Swapping side chains on a minibinder for a plant NADH-ubiquinone oxidoreductase subunit

The starting design was an 81-residue minibinder that laid two helices, joined by a loop, against a largely helical, hydrophobic face of its target. That target was an NADH-ubiquinone oxidoreductase 21kDa subunit N-terminal domain-containing protein from vascular plants, possibly just one domain of it. All structures and binding effects here are model predictions, and experiments might show something different.

Target sequence: MPRRWVEPPEYPVIYEFPKVSAVVSNFSFRDMMHILTYTSASVPFGYLAGASARVKGPAMVVAALTGLQAGYMVAYIYSKGRLMGIFPNDDEVARLGMSTMSIS

Starting binder sequence: SKKEEKRKEKEEAKKQLKALDALLAFIQFVKHTNLKAMDDFFPDGKDDDDDKELIEIQTKAFDIKIKIVDKLKKKVKKKLQ

Folding the sequences together gives this model.
């Protein structure tokens, strides 16, 4: 990892310590696609893990929920990074106004 | 015969246990990877009460799923008795 704790963010900082509610409210369409992709990719894994009809159902649900959780946490990381200026955030800058962001 | 049916059931149960172990490893890998990514990208998040609560909730959610898979393994292990 680069030495991010000693370097300023490369992009405008919207919130230095965004709250969870702000991060989740800022999910983009791409963030939502991460949730769908991880969930969808996990279901076949759970299907193969179940050998009987009674075990296949619960195994698929657990796998899907694991994929959902993984996708949610990935979406959370990307959204939070955009609000903190770690990742490119042109859309957030435009939507939330430029006068509140730049601390160089 | 009935003895051969029991042997086939035990062999199928062993295959099922291997698959459930793979599912368990998958959940543990996702847990580790996601929690490590949070710490790598946001090391100061541990000092933020909101992020600390989120991480705690996510950890518990992974652990609940791990417990569910362990229960499924116990159901399959009964076929080996």

Along the binder's first helix, Leu23, Phe26, Ile27 and Val30 covered the target's Phe45, Ala59, Ala63, Thr66 and Ala70. Binder Met38, Phe41 and Phe42 gathered around target Ile77. From the second helix, Asp51 formed a salt bridge with target Lys80, Gln58 and Lys65 hydrogen-bonded to target Gln69, and Phe62 lay against target Gln69 and Met73. Each round made one or two swaps in the parent, meaning the best design so far.

Round 1 placed K65A and I68V in the parent, which shifted predicted binding unfavorably. Binder Lys65 had rested its long carbon chain on target Val62, Leu65 and Thr66 while hydrogen-bonding to Gln69. Alanine only grazed Val62 and Thr66, whereas the valine at binder position 68 kept isoleucine's contact with target Val62. The lost packing at 65 seemed the likelier cause, though the swaps were not tested apart. Neither was kept.

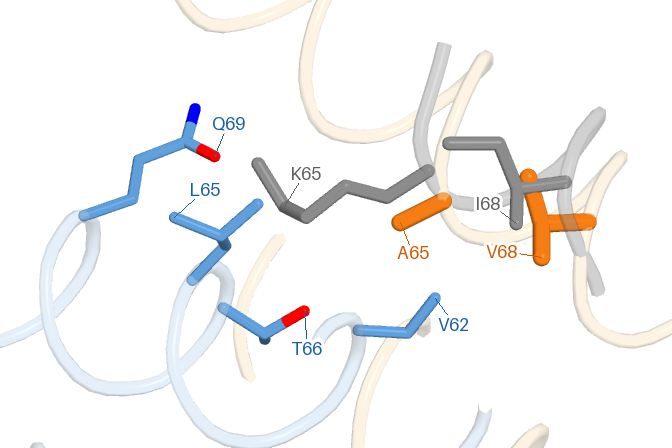
K65A and I68V beside target Val62, Leu65, Thr66 and Gln69, with old side chains in gray, new ones in orange and target residues in blue. In every panel, a dashed line is a polar contact in that particular model; the discussion ignores those that don't recur across predictions.

Round 2 tried A61Y with K65V, a pair predicted to bind more loosely than the parent. Where alanine had hardly reached target Gln69, tyrosine lay against it and hydrogen-bonded to the backbone of target Leu65. Valine kept some of lysine's packing but lost target Thr66 and the bond to Gln69, and binder Gln58 lost its backbone bond to Gln69. Those losses may have outweighed the gains, and the parent stayed.

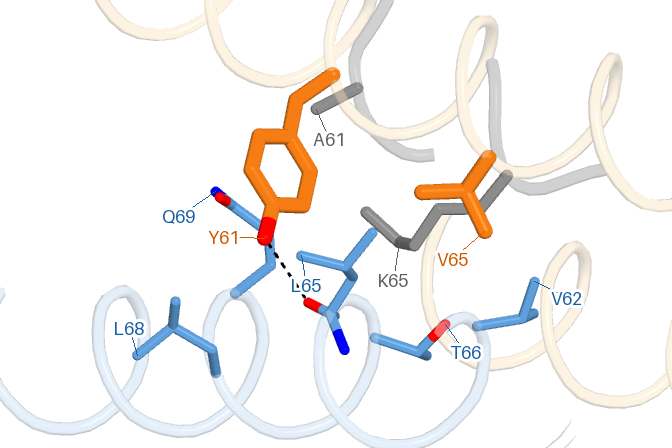
K65V and A61Y with target Val62, Leu65, Thr66, Leu68 and Gln69.

In round 3, with L20F, computed binding came out stronger. Leucine had only brushed target Ala49, while the larger phenylalanine packed against target Val55. Nearby, binder Gln16 gained a hydrogen bond to the backbone of target Ala53, and binder Glu12 a salt bridge with target Arg54, although binder Ala19 and Leu23 gave up some packing. The ring plausibly anchored this end of the helix by covering a hydrophobic side chain. This design became the parent.

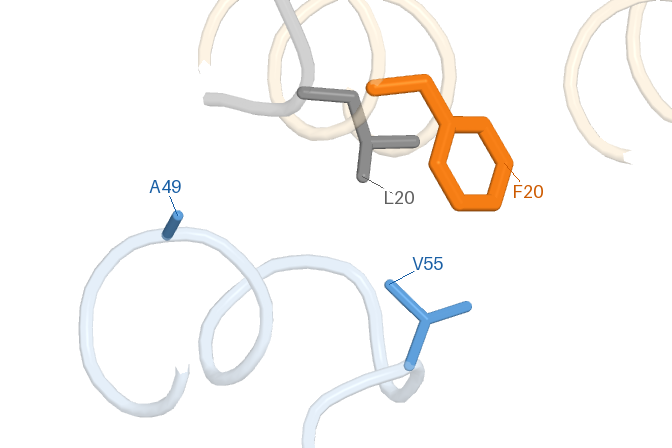
L20F with target Ala49 and Val55.

For round 4's variant, D40A with F62G, predicted affinity fell sharply. Binder position 40 had no lasting target contact before or after. Glycine at 62, however, lost the ring's packing on target Met73 and scarcely met Gln69. Glycine also tends to destabilize helices, so F62G was the main suspect, although it was not tested alone. Both swaps were dropped.

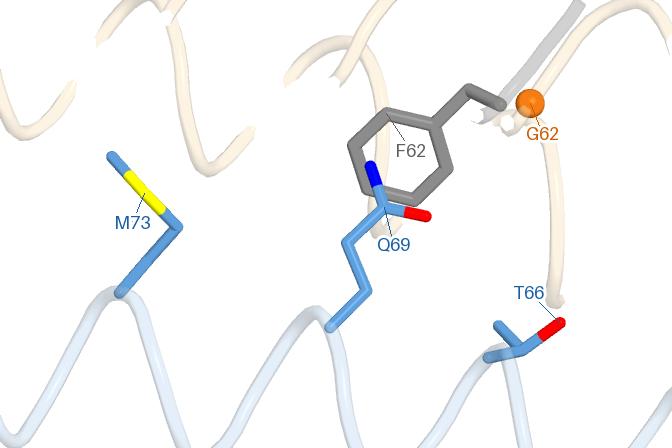
F62G with target Thr66, Gln69 and Met73.

Round 5 made the swap G45Q, and the computed outcome was essentially no change. The binder's loop glycine had no steady partner, whereas glutamine hydrogen-bonded to the backbone of target Glu16 and touched Phe17, Lys80 and Met84. The new contacts did not explain the flat result, and the swap was not kept.

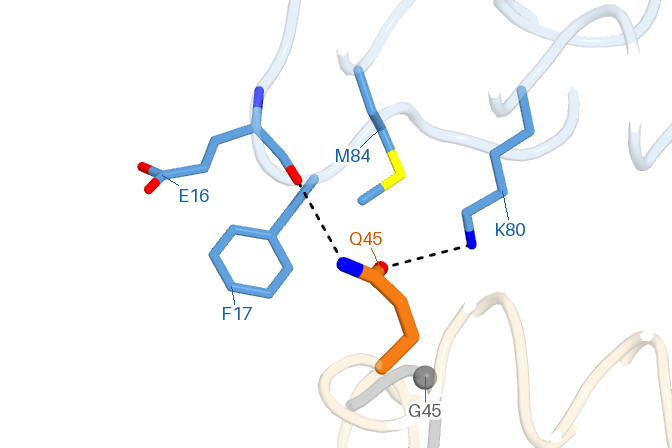
G45Q with target Glu16, Phe17, Lys80 and Met84.

Round 6 put N34Y and A37Y into the parent and moved predicted binding in the weaker direction. Binder Asn34 had fitted against target Ala70 and Met73, but tyrosine retained only Met73. The tyrosine at 37 packed on target Ile77, which alanine had barely reached, while binder Met38 lost its own contact there. Two large rings may have crowded an already occupied surface, and the pair was discarded.

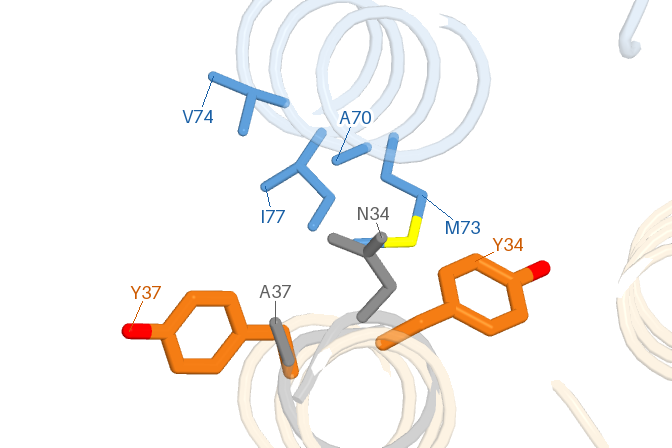
N34Y and A37Y with target Ala70, Met73, Val74 and Ile77.

Round 7 tested D44S, which was predicted to be about indistinguishable from the parent. The binder's loop aspartate had only skimmed target Arg4, and serine made no lasting contact. That opposite charge was apparently too fleeting a partner to matter, and the parent stood.

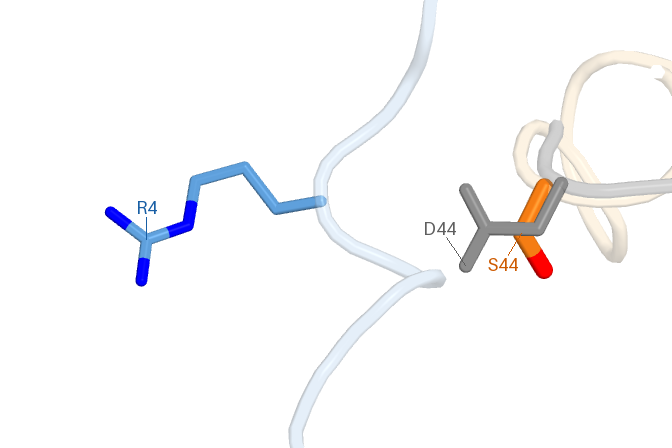
D44S with target Arg4.

In round 8, with A61Q and F62I, modelled binding came out far weaker. Glutamine at 61 only grazed target Gln69, as alanine had. Isoleucine at 62 did little more, losing phenylalanine's packing on target Gln69 and Met73. As in round 4, binder Asn34 also lost its packing on target Ala70, and binder Gln58 on target Tyr72. Both rounds involved a second swap, but together they suggested that position 62 needed the reach and broad face of a ring, with hydrophobicity alone insufficient. Neither swap was kept.

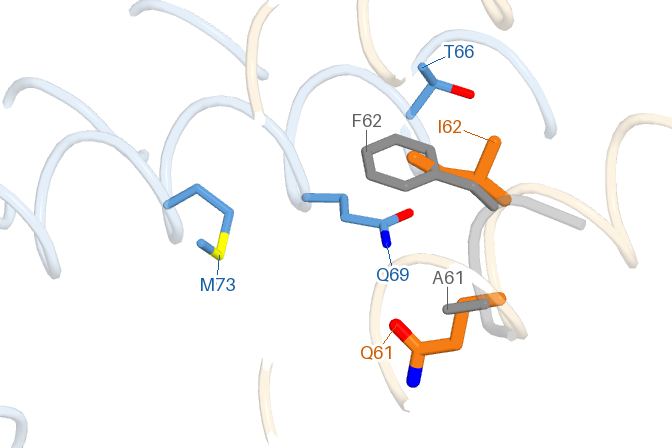
F62I and A61Q with target Thr66, Gln69 and Met73.

For round 9's D50F variant, predicted affinity held steady. Aspartate had sat against target Val20, and phenylalanine lay against target Phe17 and Lys19 instead. One contact seemed simply to have been traded for another, so the parent remained.

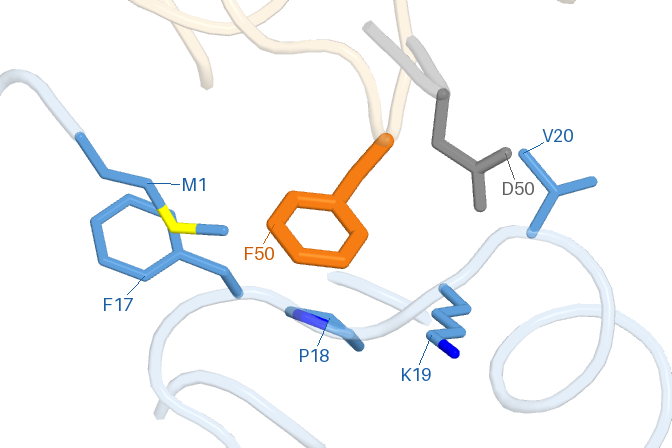
D50F with target Met1, Phe17, Pro18, Lys19 and Val20.

Round 10 introduced E12L and L54F, and the predicted outcome was an improvement. Leucine at 12 gave up the salt bridge to target Arg54 and packed against Ala53 and Arg54 instead. At binder position 54, leucine had packed only on target Tyr76, whereas phenylalanine reached Val20, Tyr72, Met73 and Tyr76. Such a cluster of aromatic and hydrophobic side chains is a natural home for a ring, though the pairing left each swap's share unknown. Both passed into the new parent.

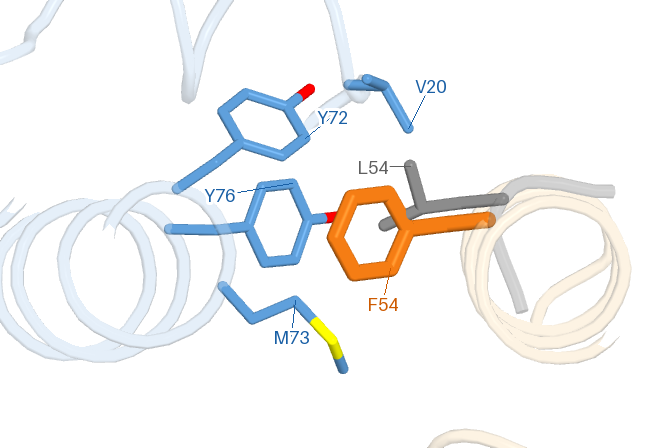
L54F with target Val20, Tyr72, Met73 and Tyr76.

Round 11 placed A61L in that parent and left predicted binding where it was. Leucine, like alanine, hardly touched target Gln69, so its extra hydrophobic surface presumably found little to cover. It was not adopted.

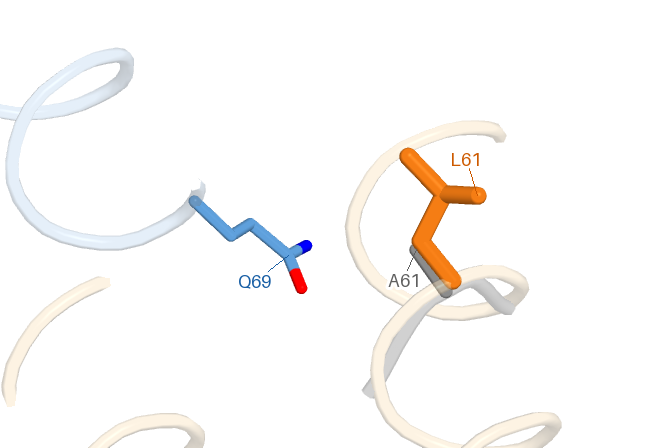
A61L with target Gln69.

Round 12 tried L12N, which was predicted to bind more loosely than the parent. Leucine's packing on target Ala53 and Arg54 gave way to glancing contacts with those residues and Ser52. Asparagine offered neither leucine's nonpolar surface nor the original glutamate's salt bridge. This single swap suggested that binder Leu12 was useful, without showing that it surpassed glutamate, and leucine stayed.

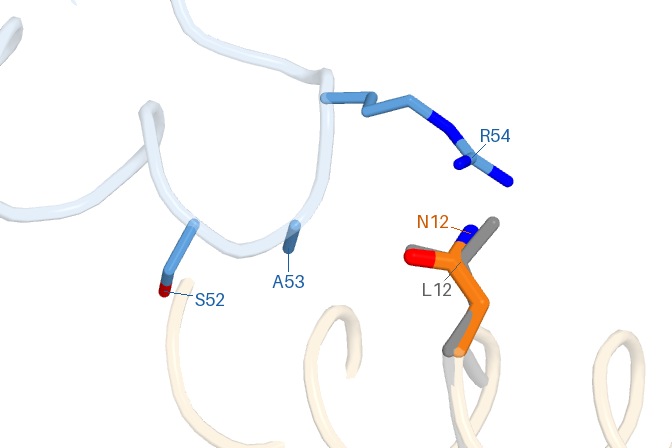
L12N with target Ser52, Ala53 and Arg54.

In round 13, with M38L and K65I, computed binding came out about equal to the parent's. Leucine at 38 kept methionine's contacts with target Tyr76 and Ile77 and added Met73. Isoleucine at 65 kept target Leu65 but lost Thr66 and the hydrogen bond to Gln69. That bond was therefore apparently dispensable here. Isoleucine may have filled the space better than alanine or valine had, or Leu38 may have offset a loss. The parent was retained.

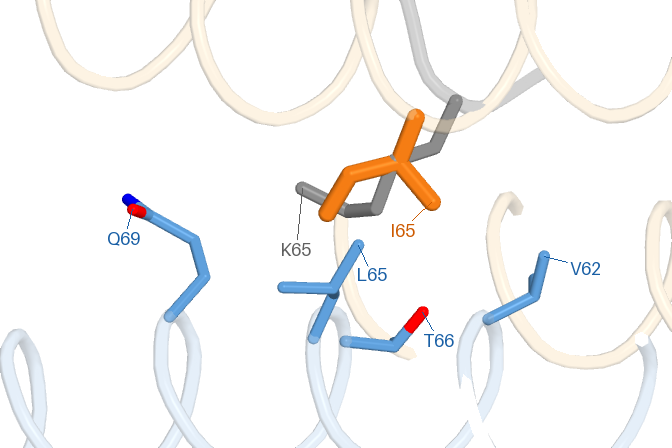
K65I with target Val62, Leu65, Thr66 and Gln69.

Round 14 returned to G45Q in the current parent, and predicted affinity held level. Glutamine made its earlier contacts and added a hydrogen bond to target Lys80, while binder Asp51 lost its bond to target Tyr76. Polar bonds on an exposed loop compete with water, which may be why they brought no clear gain in either parent. Glycine stayed.

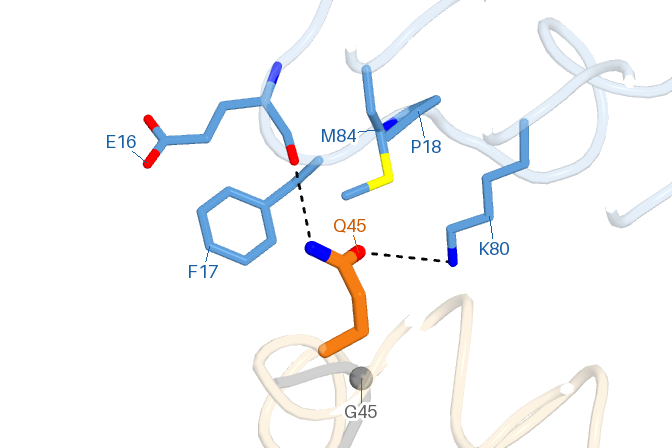
G45Q with target Glu16, Phe17, Pro18, Lys80 and Met84.

Round 15 made the swap L23I, with no appreciable change in modelled binding. Leucine had packed on target Ala59, and isoleucine also met Phe45, Ala49 and Val62. Despite the wider contact, this hydrophobic patch seemed to accept either isomer equally, and leucine was kept.

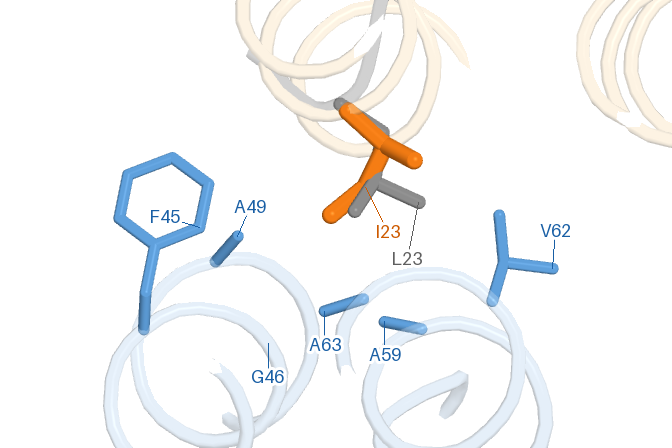
L23I with target Phe45, Gly46, Ala49, Ala59, Val62 and Ala63.

Round 16 put A61R into the parent and left computed binding much as before. Even the long, charged arginine only brushed target Gln69, as alanine had, suggesting that this position lay at the interface's edge. The swap was not carried forward.

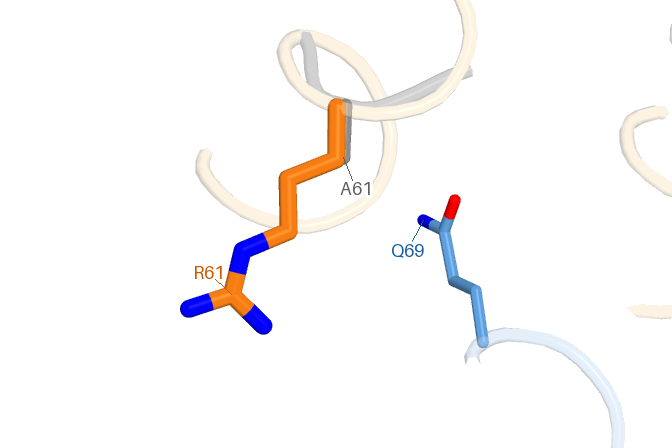
A61R with target Gln69.

The best design overall was the one from round 10, carrying E12L, L20F and L54F. It was predicted to bind far better than the starting design, with a confidently modelled interface.

Final binder sequence: SKKEEKRKEKELAKKQLKAFDALLAFIQFVKHTNLKAMDDFFPDGKDDDDDKEFIEIQTKAFDIKIKIVDKLKKKVKKKLQ

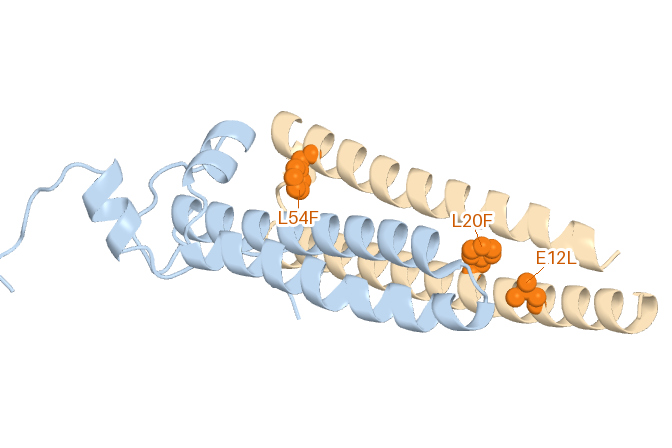
The whole final complex, with the target in pale blue, the binder in pale orange and the side chains that differ from the start as orange spheres.

For this target, the predictions favored aromatic rings where they could reach hydrophobic partners: binder Phe20 on target Val55, binder Phe62 on target Gln69 and Met73, and probably binder Phe54 among target Val20, Tyr72, Met73 and Tyr76. Binder position 12 did better with leucine than asparagine, and position 23 took leucine or isoleucine. Binder Phe26, Ile27, Val30, Phe41 and Phe42 supplied further hydrophobic packing, and Asp51 and Gln58 made polar links to target Lys80 and Gln69, though none of these was varied.

On the evidence of paired swaps, the predictions argued against removing the binder's ring at 62, shrinking Lys65 to alanine or valine, and placing tyrosines at both 34 and 37. They offered no gain for the swaps tried at binder positions 44, 45, 50 and 61, even when new contacts formed.